A binder for this site on an ANTAR domain from Lachnospiraceae has to satisfy two kinds of chemistry at once. The target's helices present methionines and leucines that invite nonpolar packing, while aspartates and glutamates nearby are costly to bury without a charged or hydrogen-bonding partner.

Target sequence: MSSSIVIALPKIEDAKKIRTILNRHGLTVASVCSSVSNALASISELDSGVLICGYKLTDAYYKDALDDLPQYFEMLLLASQRIIDEAPNSVSTVQMPMKASVLIDTVNDMLYHLERRIKKEKKKPKPRSEKEQNYISNAKRLLMEKNQMTEEEAYRHIQKCSMDSGTNMVETAQMLLMLMYDEI

The starting design is a helical minibinder of 91 residues: MSQAEKIREELRLLYRFLRFVRRVFPADEEVIRELTKEIKELAKEYYKIYRELKKTGKEVDISGLKEKKKKILKKARKYYFEMLKKEREEQ

Computed backbone of the complex, before any changes:
Amino acid sequence: MSSSIVIALPKIEDAKKIRTILNRHGLTVASVCSSVSNALASISELDSGVLICGYKLTDAYYKDALDDLPQYFEMLLLASQRIIDEAPNSVSTVQMPMKASVLIDTVNDMLYHLERRIKKEKKKPKPRSEKEQNYISNAKRLLMEKNQMTEEEAYRHIQKCSMDSGTNMVETAQMLLMLMYDEI
Amino acid sequence: MSQAEKIREELRLLYRFLRFVRRVFPADEEVIRELTKEIKELAKEYYKIYRELKKTGKEVDISGLKEKKKKILKKARKYYFEMLKKEREEQ
Repeated sequence: MSSSIVIALPKIEDAKKIRTILNRHGLTVASVCSSVSNALASISELDSGVLICGYKLTDAYYKDALDDLPQYFEMLLLASQRIIDEAPNSVSTVQMPMKASVLIDTVNDMLYHLERRIKKEKKKPKPRSEKEQNYISNAKRLLMEKNQMTEEEAYRHIQKCSMDSGTNMVETAQMLLMLMYDEI
Repeated sequence: MSQAEKIREELRLLYRFLRFVRRVFPADEEVIRELTKEIKELAKEYYKIYRELKKTGKEVDISGLKEKKKKILKKARKYYFEMLKKEREEQ
């Protein structure tokens, strides 16, 4: 499982410069942008990784992106020391102006620990709650009713969508319910 | 639950749905490219309202956005069932 890098800085030219630095050191950047909305949209299409983010983007401040990061994305804030002093402890930071070596080492360290966390958490599947079981059961029922699948075919279809989308069975069932329900 | 919290949850669902559509539907179809573009634009509109709500605290009428969501879901549903029917016929 390969993690990705997204860069969001207020000037797109600065984001492109950082992309060049990272690429030269074997770190592939999936996207560069200048807004929180575009960063979150790019991140939603990826499995895991690091968002390298400035303090203020064209549409909002970094905290708006931080609040909505998915489970396996972590933020690296590039900012002045004054801003870093006030940042949450959960956010990795690099002080501007920065040396390329510090940026690269920080990103590599973040990716290494993230990938280890992902492996550890995927080895320990949690039992499903009654609510979570209901999502899967309801998605099966609708597939059986609306597409004339057997129960086995419906379950296998949900598994296929889970594998294709890279999400667990419960989240996959939620998406299928959202798709198949007429009134929402 | 506040309107801001409801909109934040809608944003999360829209991003999950974008991922689902991109990965589960054939990405080379014009209809799917249009659909993902529409989902992204809808998420931007919800995000803009979320920011305004945080700034002012004043509730906003989102019925127009809900209608856009319904149209997007209806299109996605039609294509999904067409895809399933084609797959069953090919087995």

All structures and outcomes here are computed rather than measured, with changes in binding reflecting how a structure prediction model rates each variant's interface. Each step edits the best binder so far, called the parent sequence, and is compared with it.

Step 1 makes L18G and K44R, which together are predicted to be harmless. Glycine in helix 1 gives up the leucine's contact with target E45, while arginine in helix 2 keeps the lysine's hydrogen bond to target N38. The leucine contact seems dispensable, and the parent sequence stays as it is.

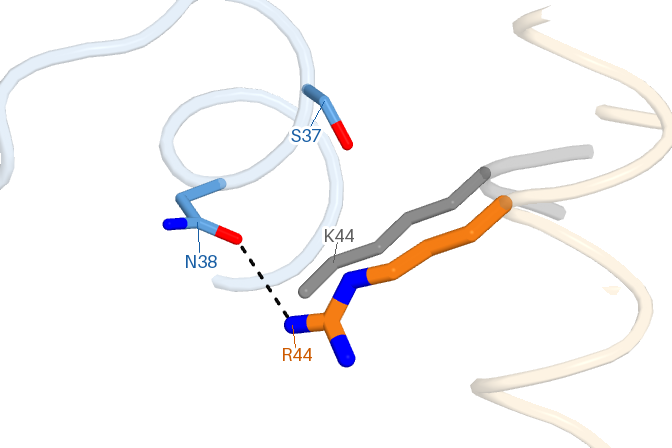
K44R beside target S37 and N38, with the old side chain gray, the new one orange and target residues blue. The close-ups each come from a single predicted structure, whose polar contacts are dashed; the text counts only contacts that most of the models share.

Step 2 pairs R19L with F20Y in helix 1 and ranks far worse. In the parent sequence, R19 forms a salt bridge with target D47 and hydrogen bonds to the target backbone, while F20 rests on target C161, M175 and L176. The variant cannot be placed reliably, so its contacts are unknown. Losing the charge or bringing a hydroxyl into a nonpolar patch could each be responsible.

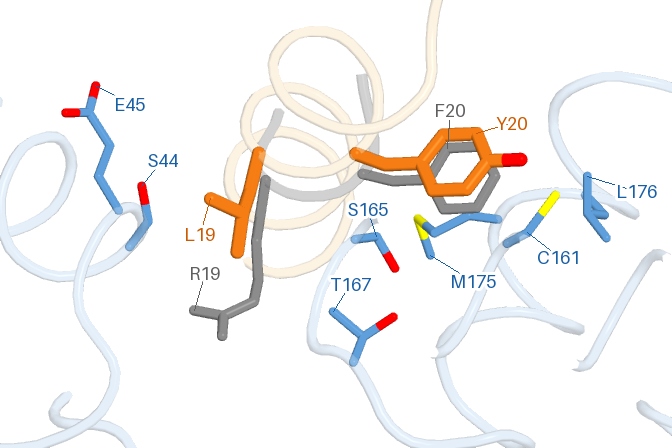
F20Y and R19L with target S44, E45, C161, M175 and L176.

With F20V and K40E in step 3, the modelled interaction gets much weaker. Valine still reaches target M175 but loses C161 and L176. In helix 2, glutamate replaces a salt bridge to target E45 with a like charge close by. Poorer packing and repulsion are both plausible causes.

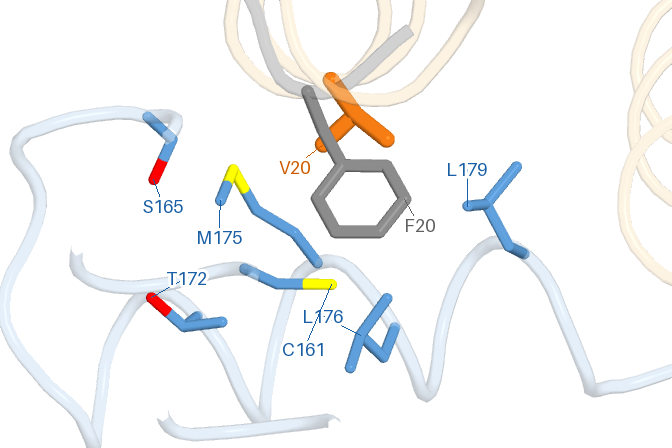
F20V among target C161, M175, L176 and L179.

Step 4, F17H with L18F, is predicted to impair binding. Binder F17 lies against target M175, M178 and L179, of which histidine retains only M178. The new F18 touches target E45 just as leucine does, so the likelier cause is a polar ring facing a hydrophobic surface.

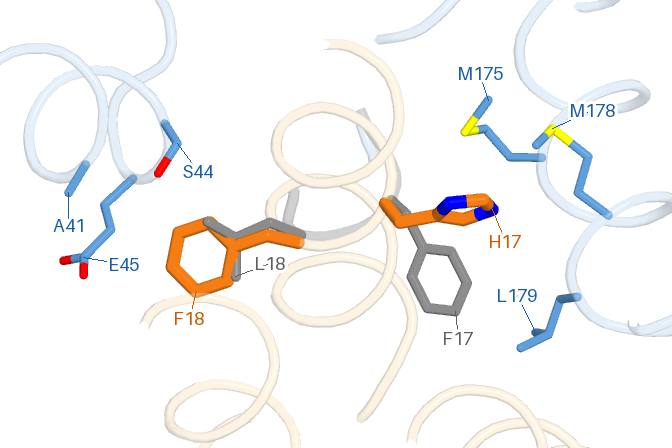
F17H and L18F with target E45, M175, M178 and L179.

Step 5 combines R8E, R22G and A76V and is predicted to destabilize the complex. The helix 1 edits remove salt bridges to target D68 and E45. Valine in helix 3 gains packing against target L179, apparently too little to compensate, though the edits are not tested separately.

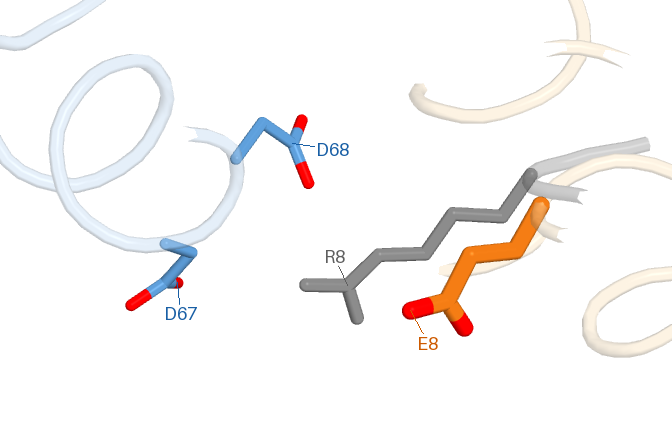
R8E near target D67 and D68.

In step 6, R8Y, L18K and R51K leave the ranking about the same. Tyrosine trades the arginine's contacts with target D67 and D68 for one with H113, and neither lysine holds a steady contact. Since the variant also loses binder R51's hold on target D59 and A60, none of the replaced side chains appears essential. The edits are not kept.

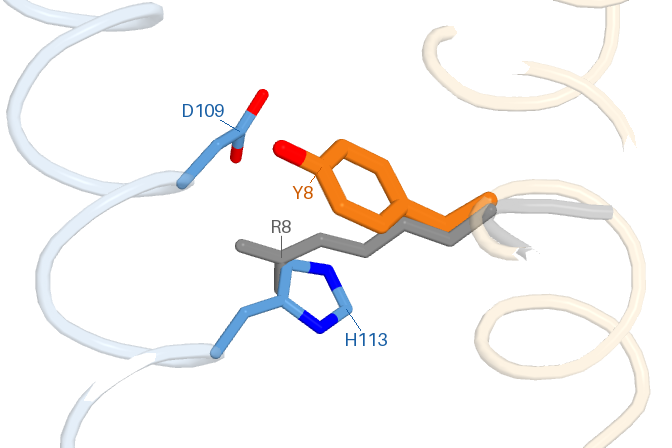
R8Y near target D109 and H113, with the old binder laid onto the new pose.

Step 7 puts Y47W and Y50H into helix 2, and the design ranks better. Tryptophan keeps the tyrosine's packing against target V36 and A60, extends it to S37, L40 and D59, and hydrogen bonds to D68. Binder position 50 has no steady contact before or after, so the broad indole ring and its NH donor probably explain the gain. Both edits enter the parent sequence.

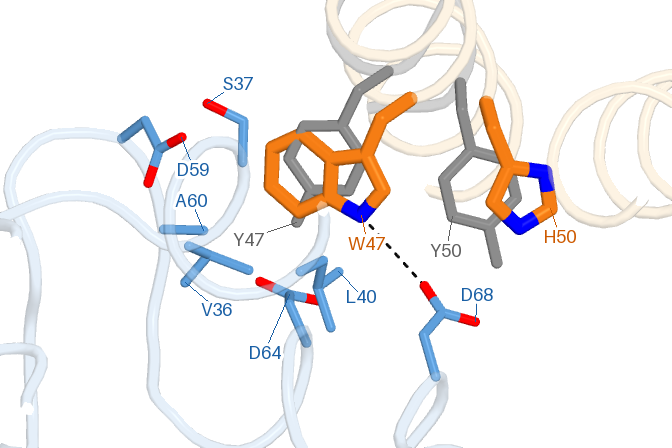
Y47W and Y50H with target V36, S37, L40, A60 and D68.

After V24A and R77H in step 8, the modelled interaction is essentially unchanged. Alanine in helix 1 loses the contact with target C161. Histidine in helix 3 exchanges a salt bridge to target D182 for packing there and on M180, plus hydrogen bonds to the target backbone. Gains and losses may cancel, and neither edit is retained.

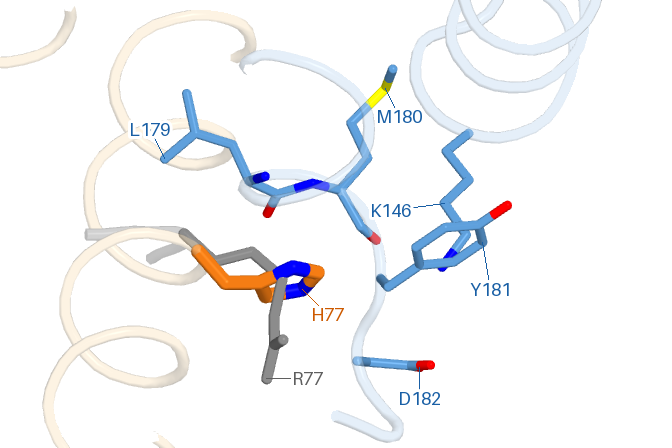
R77H beside target L179, M180, Y181 and D182.

Step 9 introduces F17L and R77K, a pair predicted to improve binding. Leucine touches only target M175 but, unlike the earlier histidine, keeps the position nonpolar. Lysine gives up the salt bridge to target D182, lies along L179 and hydrogen bonds to the backbone of Y181. Binder R8 also picks up target D64. These mixed changes do not single out a cause, and both edits are carried forward.

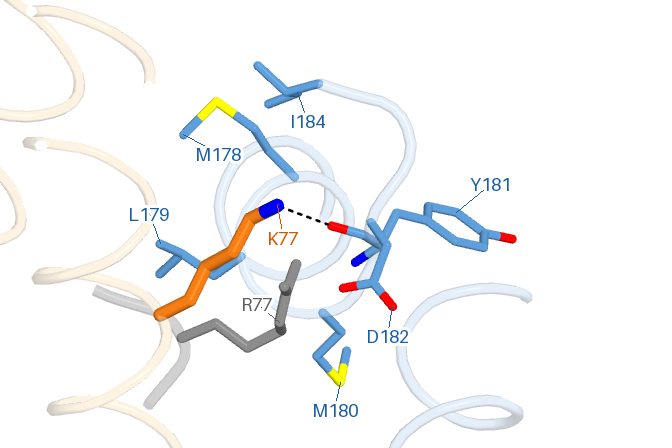
R77K with target L179, Y181 and D182.

F20I, K40Q and A76D, in step 10, are predicted to be very harmful. No dependable bound arrangement emerges, so any explanation rests on the old contacts. The edits remove the aromatic ring from target C161, M175, L176 and L179, neutralize a partner of target E45, and put a carboxylate near target L179.

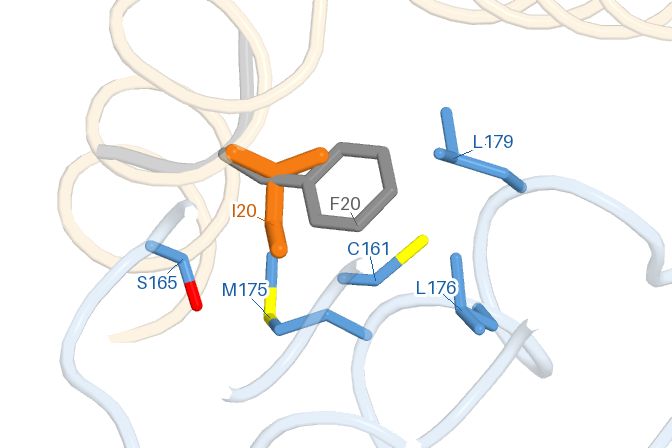
F20I among target C161, M175, L176 and L179.

Step 11 tries R8K, Y15R and W47R, and the result ranks far worse. Lysine only grazes target D67 and D68, losing the arginine's salt bridges. Binder R15 leaves target L40 and A41 for S44 and P70, while R47 touches target L40 and A41 but loses V36, S37, A60 and D64. Charged chains seem poor substitutes for rings on this partly nonpolar surface, despite the acids around it.

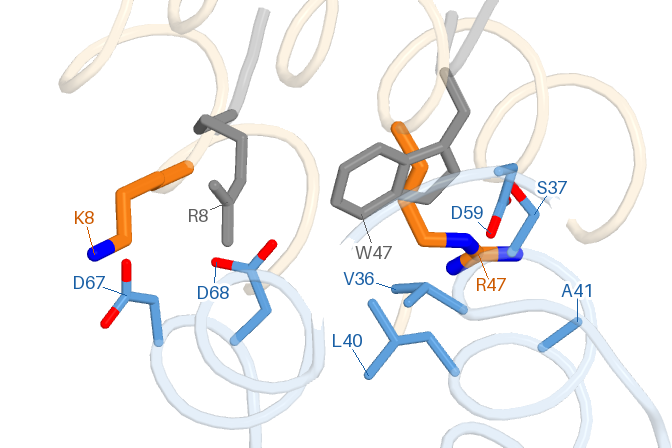
W47R and R8K with target V36, L40, A41, D67 and D68.

Step 12 makes R51Y and L73I, with little effect on predicted binding. Tyrosine merely brushes target D59 and loses the arginine's hydrogen bond to the backbone of target T58. Isoleucine preserves the leucine's contact with target M178, as suits a conservative swap. The parent sequence is unchanged.

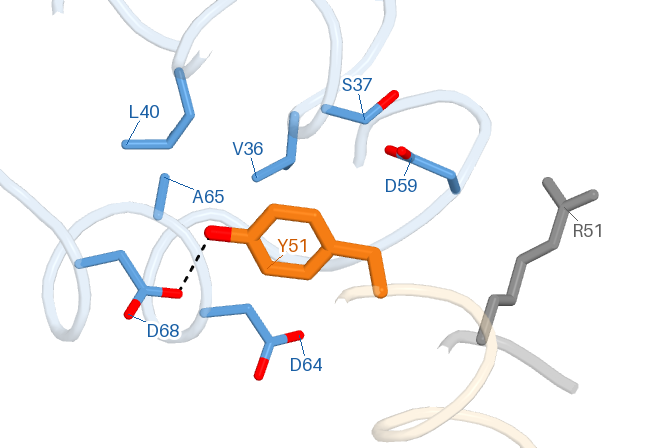
R51Y with target V36, L40, D59, D64 and D68.

The edits of step 13, R12I and R22M, are predicted to be harmless. Salt bridges to target D68 and E45 disappear, although methionine still leans on E45. A new salt bridge from binder R16 to target E171 may offset the losses. Neither edit is adopted.

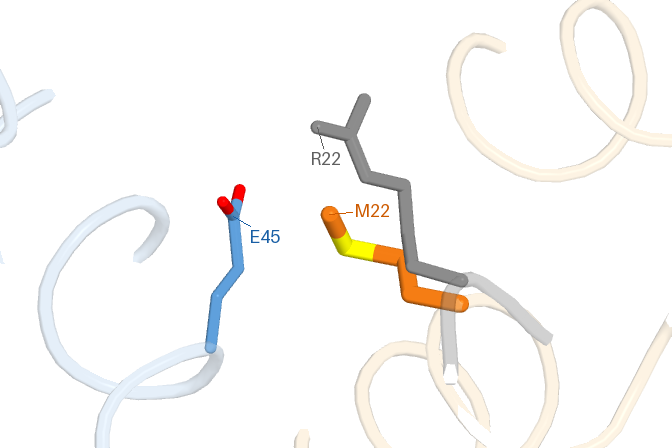
R22M beside target E45.

In step 14, R19G, L73F and Y80Q make the modelled interaction weaker. Glycine loses the salt bridge to target D47 and the hydrogen bonds to the backbone of S44, L46 and S165. Glutamine hardly reaches the target, whereas binder Y80 hydrogen bonds to target H157 and covers L176, L179 and M180. Binder F73 still meets target M178, which points to the other two edits.

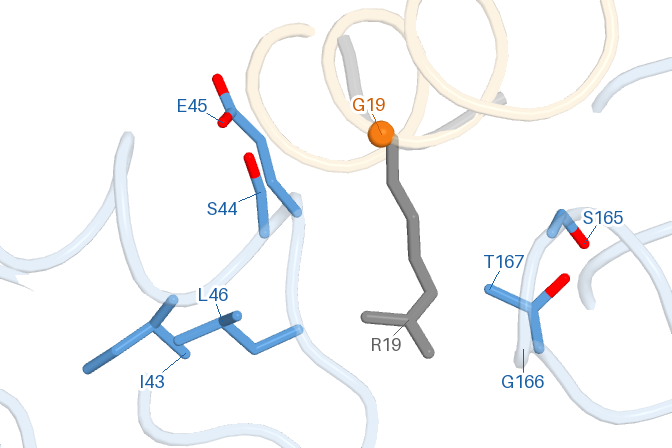
R19G near target S44, L46, S165 and T167.

Step 15 brings together R23G, R51Y and M83Y and is predicted to stabilize the complex. Glycine surrenders a salt bridge to target D47 and hydrogen bonds to the target backbone. In a shifted pose, binder Y51 settles against target V36, S37, L40 and D64 and hydrogen bonds to D68. Binder Y83 hydrogen bonds to target K160, where methionine only skims H157. R51Y makes little contact in step 12, so its role here probably depends on the accompanying edits. All three join the parent sequence.

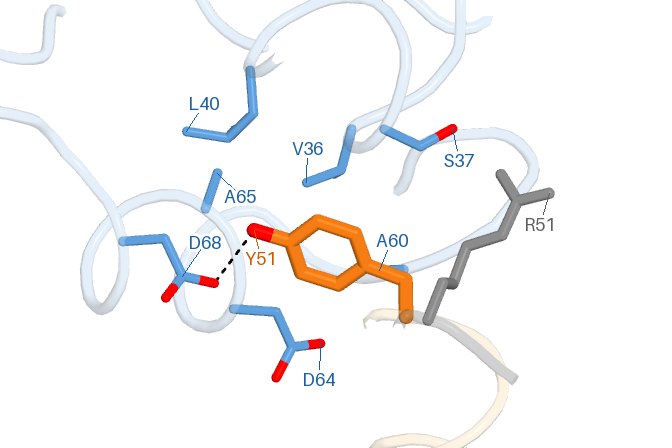
R51Y with target V36, S37, L40, D64 and D68, the old binder laid onto the new pose.

Step 16 applies R22K, A43I and G64D and ranks worse. Lysine replaces a hydrogen bond to the backbone of target E45 with a salt bridge, isoleucine gains contact with target A41 and S44, and binder position 64 still has no steady partner. Binder Y15 and R19 lose their hydrogen bonds to the backbone of target A41 and S44. Crowding by isoleucine is therefore possible, but the contacts do not settle the cause.

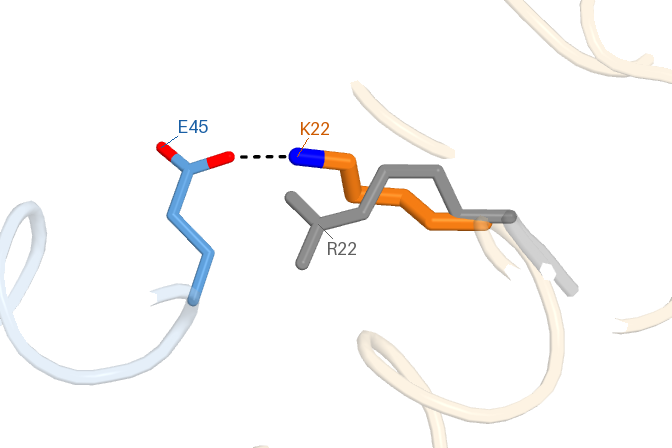
R22K beside target E45.

The best design comes from step 15 and carries F17L, R23G, Y47W, Y50H, R51Y, R77K and M83Y. It ranks far better than the start, and its interface is predicted with confidence.

Final sequence: MSQAEKIREELRLLYRLLRFVRGVFPADEEVIRELTKEIKELAKEYWKIHYELKKTGKEVDISGLKEKKKKILKKAKKYYFEYLKKEREEQ

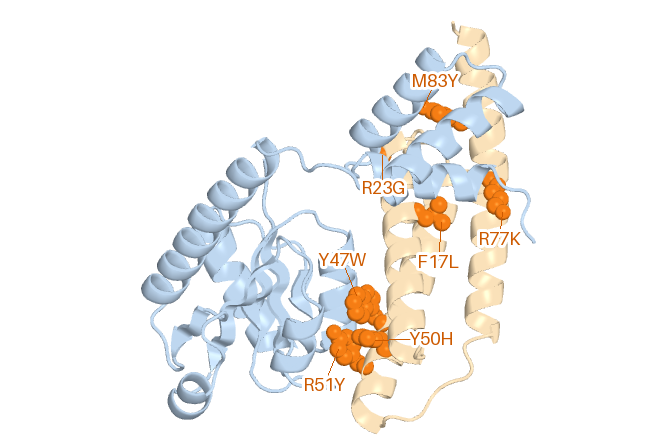
The final complex, with the target pale blue, the binder pale orange and side chains that differ from the start as orange spheres.

The predictions favor a binder that covers both of the target's nonpolar patches with aromatic rings. Binder F20 and Y80, supported by nonpolar side chains at 17 and 73, cover the surface around target M175, L176, M178 and L179. Binder W47 and Y51 cover the region around target V36 and L40, with Y15 alongside. Around these rings, the favored design has R19 paired with target D47, K40 with target E45, K77 with the backbone of target Y181, and Y83 with target K160.

Positive charge is not needed everywhere, since arginines at binder positions 8, 12, 22, 23 and 51 are each replaced in some variant without a predicted loss. Although edits always come in groups, the predictions argue most consistently against replacing binder F20, even with tyrosine or a branched aliphatic residue. They also disfavor variants that remove the positive charge at 19 or 40, or put charged or smaller polar side chains at 15, 17, 47 or 80.